Scientist: What surface of the target does the binder cover?

Colleague: A patch of helices, strand and loops on a GCN5-related N-acetyltransferase from Waddliaceae, where hydrophobic side chains lie among arginines and lysines. All structures and outcomes here are computed predictions, not measurements.

Scientist: The target sequence is: MAENMQLKFKRLDNSIECIGFDCGEEALNKFLSLRALTEMSQRLSVTTVALDQRTASIIGFYSISPTQIAKESLSKREGRGVPYDLVPGIRIGRLAISKKYQGKGFGAKLLRHALQKCLKISEEFGGRVVVVDAKNEMVAAFYERYGFKSIKDDPLVFVLKVSTLVKIENKGDTI

The starting 81-residue minibinder is: MPDELPGPIWNLLAKGKIKEARELAEKYYEEYKDSDDEKAVEALAKFVFEAIPELEKNPDNDDLLDKAQEINFAYMLSQPL

The predicted pose of the binder on its target:
């Protein structure tokens, strides 16, 4: 069970101190500290941080960007009804939890927030699938446990149909 | 209930391992059916009494597989942030 604290989710800006963030993967650490703001200004990706509301420490972050994925990489079920060879989507290209906060359920909270953001984006912009990248097999196992399915060509790339999220939002079918 | 459950039940169904999915779902349903965790009981009951029996009859049905995936993500998204 996650610690009894309030998370604050915020789009990254220059008021947020990123020095010292350590998730155990140097590429992700450097992305947050050195590249994330620049990528936002260039419209390459958008980064959201989860802050410990008490201390302002960064619990974790995720980054999203537009993407396309080859329909042939998807299962028949995932690609059904799409009349294009490239399926439009929303990529969660990075998701990381600080070492200090790992193993406490914050990864699930961060993923839920990211999926809710992707759903909202899809309503305004489109996007048939959410695509997630895992940097290693431990992260891949996390996505698999939460019900994502890897694509045919790459065990470290996972997808979820946005229609699944839409149907959950419209759960009034049971009322 | 573990944070990622019922994900393992869905993953077994997605792999066509319906008997294993039934065994896992029934185990956790029996464990939780009298608990105060209404969302967990609802998800497990939908697997045990709806999704799994339907897939046992029609294992290749895409709509039934979609329904099973929806049960998993409905539970995940119903948890507080």
């Amino acid at each position: 069970m996650a610690e009894n604290m309030q998370l604050k989710f915020k789009r990254l800006d220059n008021s947020i101190e990123c020095i010292g963030f350590d998730c155990g993967e140097e590429a992700l650490n450097k992305f947050l500290s050195l590249r994330a703001l620049t990528e936002m200004s260039q419209r390459l990706s958008v980064t959201t941080v989860a802050l410990d509301q008490r201390t302002a420490s960064i619990i974790g972050f995720y980054s999203i960007s537009p993407t396309q994925i080859a329909k042939e990489s998807l299962s028949k079920r995932e690609g059904r009804g799409v009349p294009y060879d490239l399926v439009p989507g929303i990529r969660i290209g990075r998701l990381a939890i600080s070492k200090k906060y790992q193993g406490k359920g914050f990864g699930a909270k961060l993923l839920r927030h990211a999926l809710q953001k992707c759903l909202k984006i899809s309503e305004e912009f489109g996007g048939r699938v959410v695509v997630v990248d895992a940097k290693n097999e431990m992260v891949a196992a996390f996505y698999e446990r939460y019900g994502f399915k890897s694509i045919k060509d790459d065990p470290l790339v996972f997808v979820l149909k946005v229609s699944t999220l839409v149907k959950i939002e419209n759960k009034g079918d049971t009322i | 209930m573990p944070d990622e459950l019922p994900g393992p039940i869905w993953n077994l169904l997605a792999k066509g391992k319906i008997k294993e999915a039934r065994e896992l779902a029934e185990k956790y349903y029996e464990e939780y059916k009298d608990s105060d965790d209404e969302k967990a009981v609802e998800a497990l009951a939908k697997f045990v009494f709806e999704a799994i029996p339907e897939l046992e009859k029609n294992p290749d049905n895409d709509d039934l597989l979609d329904k099973a995936q929806e049960i998993n993500f409905a539970y995940m998204l119903s948890q507080p942030l």

Does the binder mutation A74G favour binding or disfavour it?

Colleague: It is predicted to favour it, and becomes the running best. In binder helix 4, alanine rests against target I168, which glycine only grazes. Binder D66 gains a salt bridge to target R80, and binder M76 reaches target L111, so the helix may settle differently without the methyl group.

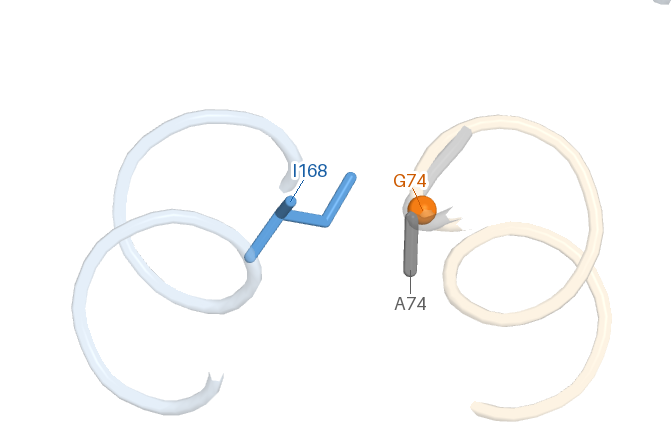
A74G beside target I168, with the old side chain gray, the new one orange and target residues blue. Dashes in these pictures mark polar contacts in a single prediction; the text counts only contacts that most of the models share.

Scientist: Does the P80V/L81I mutant hold on to the target more tightly?

Colleague: Seemingly not; its predicted grip loosens greatly. The original tail hydrogen-bonds through its backbone to target K109 and R112, while the mutant cannot be placed reliably. Beta-branched residues may reshape the tail, but neither mutation can be blamed alone.

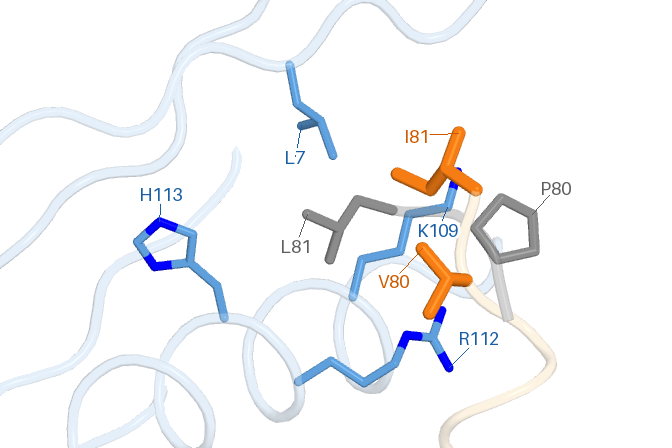
P80V/L81I near target K109, R112 and H113.

Scientist: Should W10Y be considered a gain-of-binding mutation?

Colleague: No, it loses predicted binding. In helix 1, tryptophan hydrogen-bonds to the backbone of target G147. Tyrosine bonds to target R77 instead, and binder Q69 loses its own bond to that arginine, apparently a poor exchange.

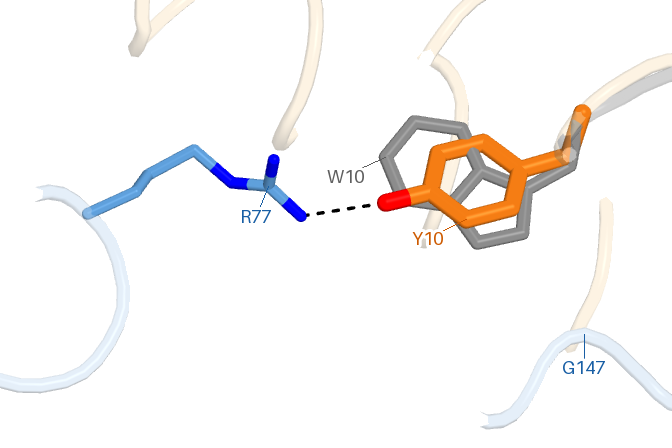
W10Y with target R77 and G147.

Scientist: Does E70R/M76F favour binding or disfavour it?

Colleague: It favours it in the model, and both mutations are carried forward. Phenylalanine keeps methionine's contacts with target L111, R112, L115 and Y146, adding A108 and a backbone hydrogen bond to R112. Arginine trades glutamate's salt bridges to target K167 and K171 for contact with T164 and I168. A better-filled pocket is plausible, though the credit cannot be divided.

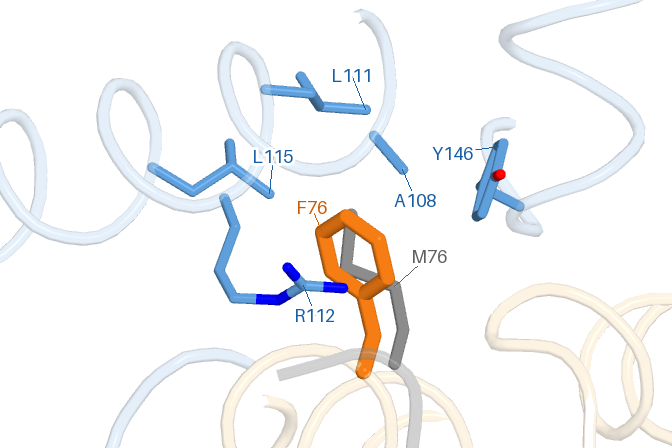
M76F among target A108, L111, R112, L115 and Y146.

Scientist: Does the D62H mutant hold on more tightly?

Colleague: Seemingly not; its modelled hold is far weaker. This helix 4 aspartate pairs with target R80 and lies against target R77. Histidine yields no dependable complex, probably because the negative charge is gone.

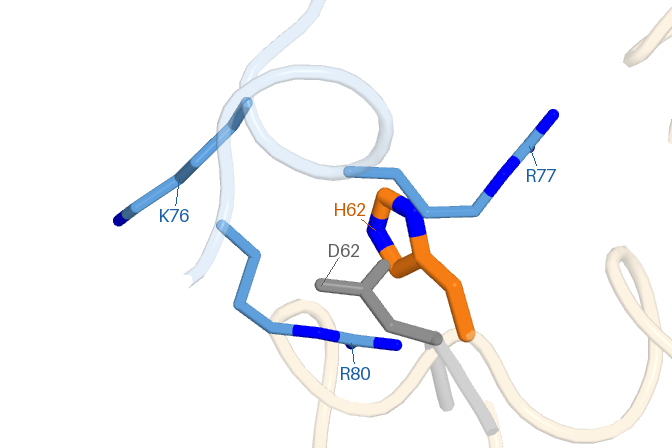
D62H near target K76, R77 and R80.

Scientist: Should F73A/L77Q count as a gain of binding?

Colleague: No, the predicted loss is large. Binder F73 sits against target G147, F148, L160 and T164, and binder L77 against target L165. Shrinking one and making the other polar presumably strips helix 4's hydrophobic face, though the mutant's placement is uncertain.

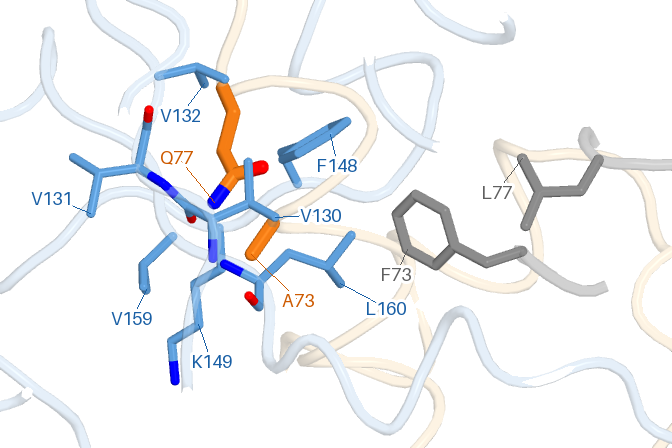
F73A/L77Q laid onto the earlier design's pose, near target F148 and L160.

Scientist: Is R70Y favourable or unfavourable for binding?

Colleague: Unfavourable, by prediction. Tyrosine leaves arginine's partners, target T164 and I168, for V166 and K167, and binder Q69 loses touch with target L160. The new packing apparently fails to compensate.

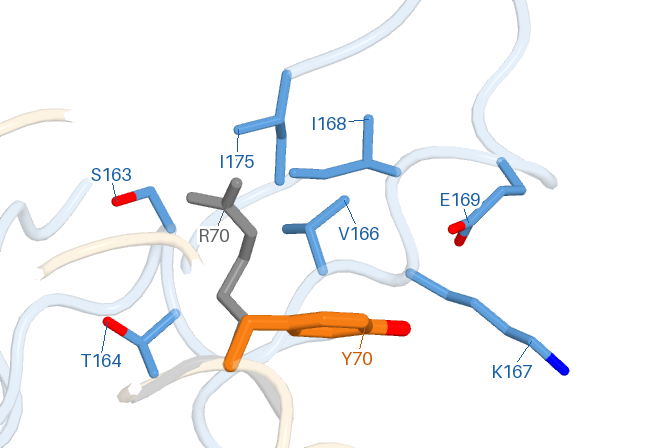
R70Y with target T164, V166, K167 and I168.

Scientist: Does F76W tighten the grip?

Colleague: Seemingly not; the computed grip loosens sharply. Phenylalanine fits between target A108, L111, R112, L115 and Y146, whereas tryptophan gives no trustworthy arrangement. The larger ring may overfill the pocket.

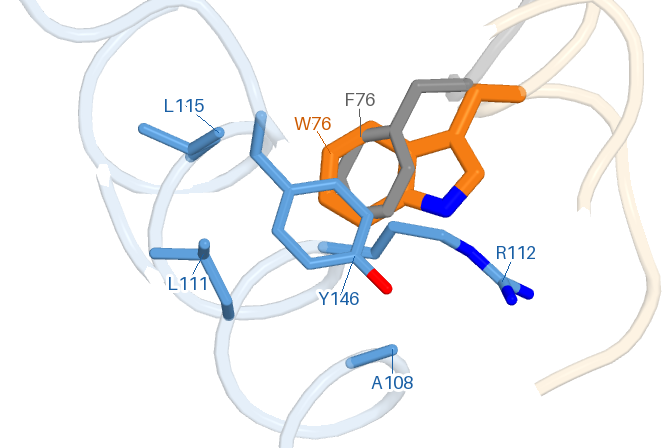
F76W among target A108, L111, R112, L115 and Y146.

Scientist: Is E4K/F73M a gain-of-binding mutant?

Colleague: No, it is predicted to lose a great deal. In helix 1, E4 lies against target R145 and Y146, but lysine finds no lasting partner. Methionine leaves target G147 and F148 for L115, Y146 and L165. Binder W10 and N11 also lose their hydrogen bonds to the target backbone, suggesting helix 1 is loosened.

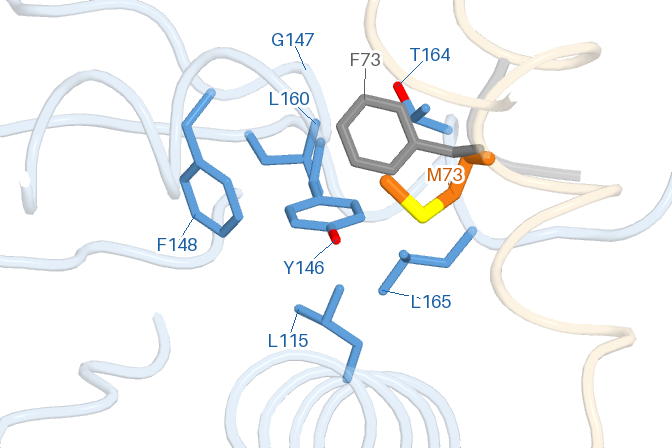
F73M with target L115, Y146, G147, F148 and L165.

Scientist: Does D3Y/P80F favour binding or disfavour it?

Colleague: It strongly disfavours it in the prediction. From opposite ends of the binder, D3 salt-bridges to target R112 and the P80 backbone hydrogen-bonds to it. The mutant has no reliable docking, perhaps because both links are disturbed.

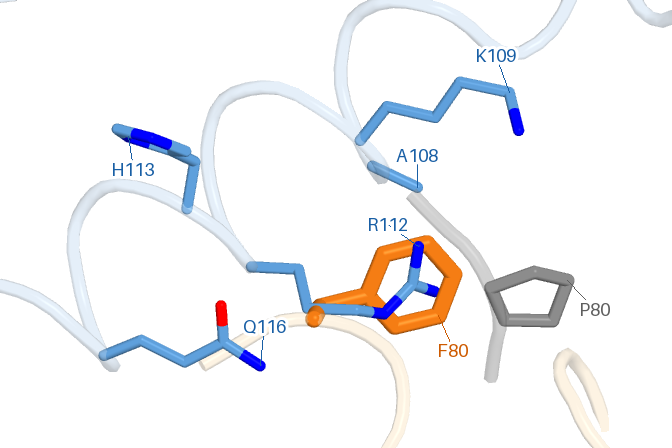
P80F laid onto the earlier design's pose, near target K109, R112 and H113.

Scientist: Does D3F/F73M hold the target more tightly?

Colleague: Seemingly not; the expected hold is much looser. Position 3 swaps its salt bridge with target R112 for contact with Y146. Methionine again leaves target G147 and F148, and binder W10 and N11 again lose their bonds to the target backbone. That repetition implicates F73M, although it is not isolated.

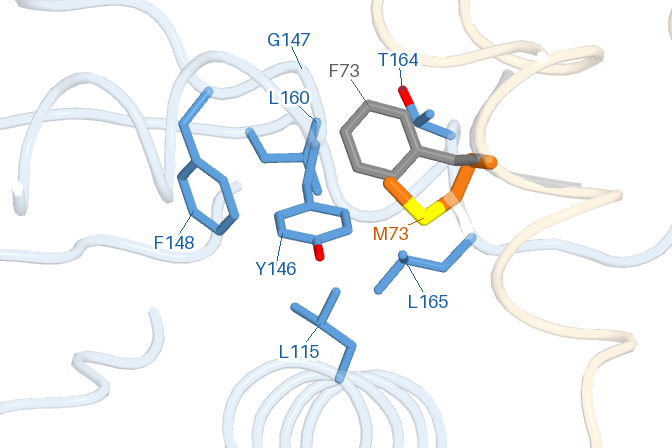
F73M with target Y146, G147, F148, L160 and T164.

Scientist: Should L81M be considered a gain of binding?

Colleague: No, predicted binding is about the same, so leucine stays. At the binder's tip, methionine keeps the contacts with target K109, R112 and H113 and adds Q116, to no evident benefit.

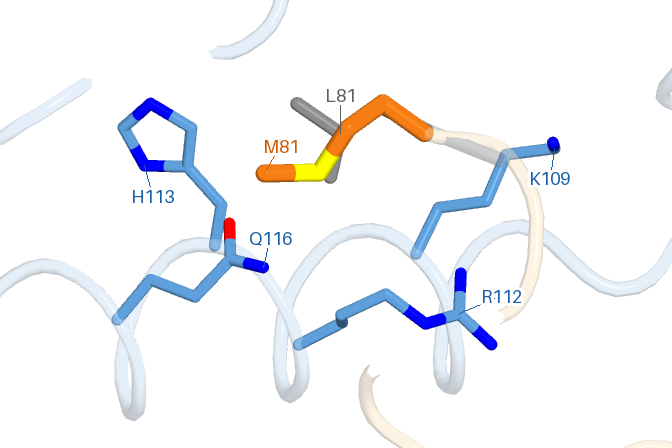
L81M with target K109, R112, H113 and Q116.

Scientist: Does D66I help binding or hinder it?

Colleague: It is predicted to hinder it severely. This helix 4 aspartate forms salt bridges with target R77, R80 and K161. Isoleucine cannot balance that positive cluster, which likely explains why no convincing complex emerges.

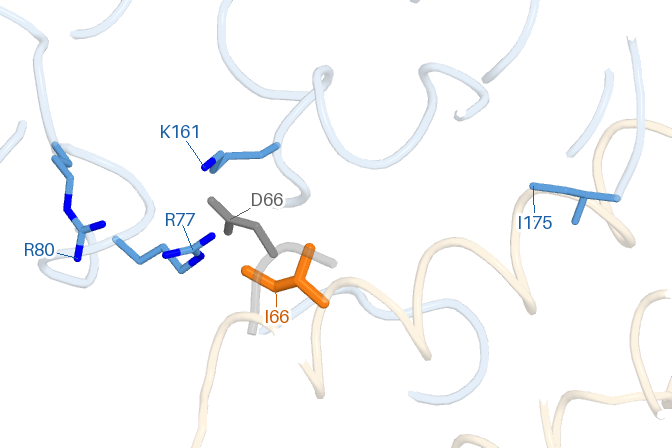
D66I facing target R77, R80 and K161.

Scientist: Does A40L give a tighter hold?

Colleague: Seemingly not; the modelled grip stays similar, and alanine is kept. Neither side chain at this helix 3 position makes sustained contact with the target.

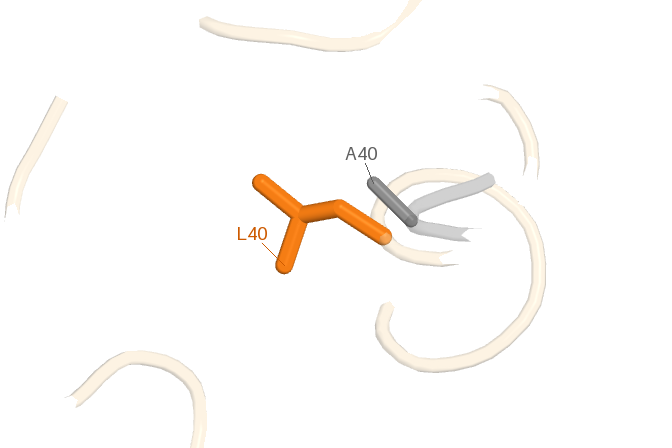
A40L, with no target residue close enough to draw.

Scientist: Would Q69R count as a gain-of-binding mutation?

Colleague: No, computed binding falls steeply. In helix 4, glutamine hydrogen-bonds to target R77 and touches L160 and T164. The mutant cannot be positioned with confidence; a longer, positive side chain may crowd or repel the target's arginine.

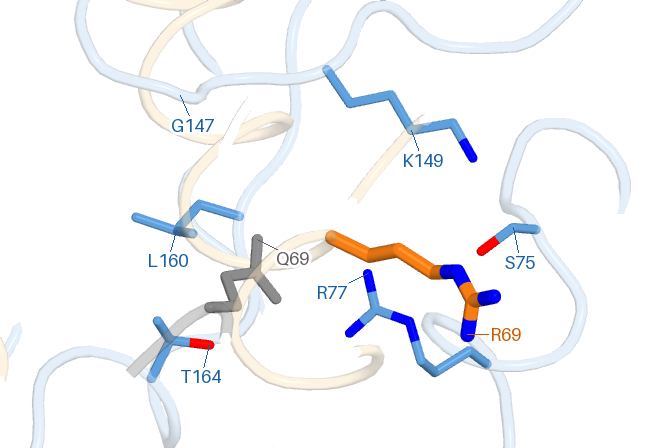
Q69R laid onto the earlier design's pose, near target R77, L160 and T164.

Scientist: Does N72K favour binding or disfavour it?

Colleague: It heavily disfavours predicted binding. The helix 4 asparagine hydrogen-bonds to the backbone of target Y146. Lysine leaves the complex unresolved, perhaps being too long to make that bond.

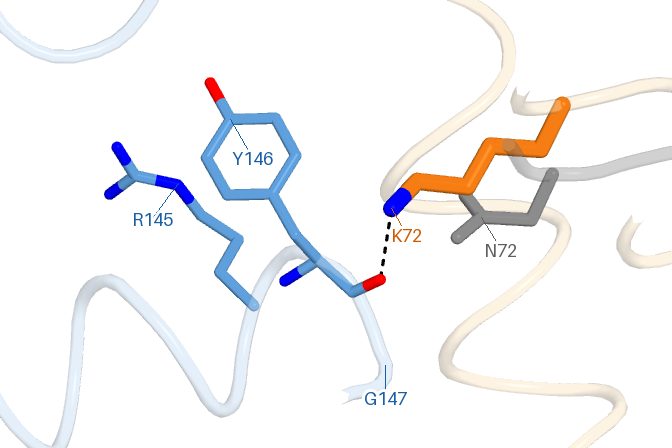
N72K beside target R145, Y146 and G147.

Scientist: Does the A14E mutant hold on more tightly?

Colleague: Seemingly yes; its predicted grip improves, and it becomes the running best. Alanine in helix 1 has no regular target partner, while glutamate reaches target K149 and forms a salt bridge, the likely source of the gain. Binder W10 also settles against target R77.

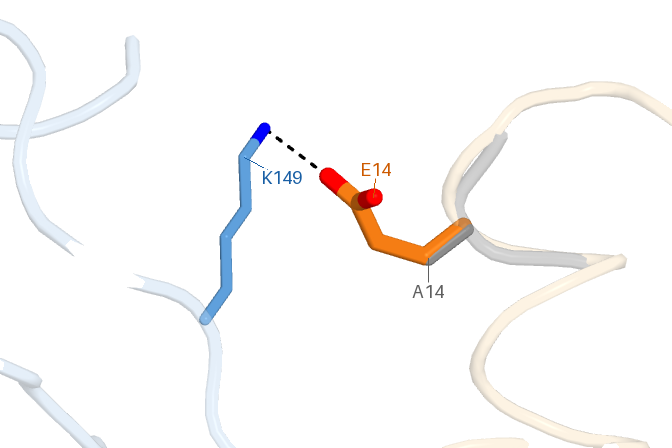
A14E beside target K149.

Scientist: Should R70E/F76L be considered a gain-of-binding mutant?

Colleague: No, it loses binding in the model. Glutamate recovers its salt bridges to target K167 and K171, but leucine no longer packs against target A108, R112 or L115. An underfilled pocket may outweigh the restored bridges, though the two mutations are not separated.

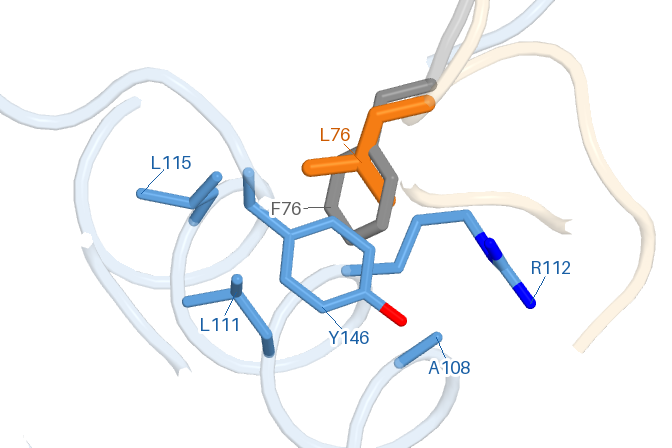
F76L among target A108, L111, R112, L115 and Y146.

Scientist: Which design is best overall?

Colleague: The one carrying A14E/E70R/A74G/M76F. It is predicted to bind far better than the start, with a confidently modelled interface. Its sequence is: MPDELPGPIWNLLEKGKIKEARELAEKYYEEYKDSDDEKAVEALAKFVFEAIPELEKNPDNDDLLDKAQRINFGYFLSQPL

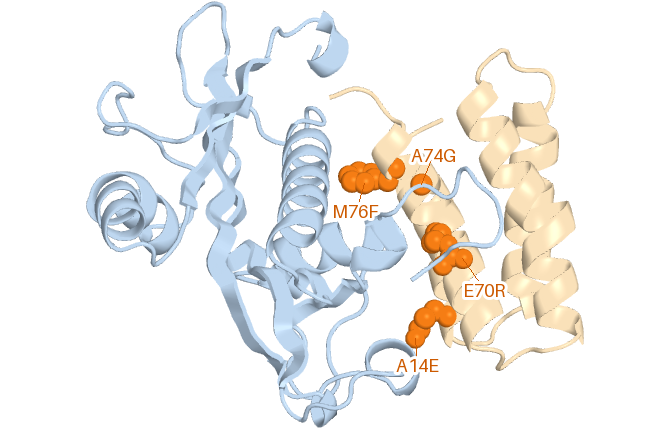
The whole final complex, with the target pale blue, the binder pale orange and side chains that differ from the start as orange spheres.

Scientist: So what does this target want from a binder?

Colleague: The predictions favour a hydrophobic centre on helix 4: binder F73 against target G147, F148 and L160, binder L77 against target L165, and phenylalanine at 76 in the pocket by target L111 and Y146. Glycine suits position 74, and arginine does better than tyrosine at 70.

Around that centre, they favour acids facing the target's positive residues: binder D62 and D66 toward the cluster around target R80, binder E14 toward target K149, and possibly binder D3 toward target R112. Binder W10 and N72 supply hydrogen bonds to the target backbone, and binder Q69 to target R77.

They argue against removing the charge at 62 or 66, placing positive residues at 69 or 72, tyrosine at 10 and tryptophan at 76. Replacing binder D3, E4, F73 or P80 also looks risky, although that evidence comes only from paired mutations.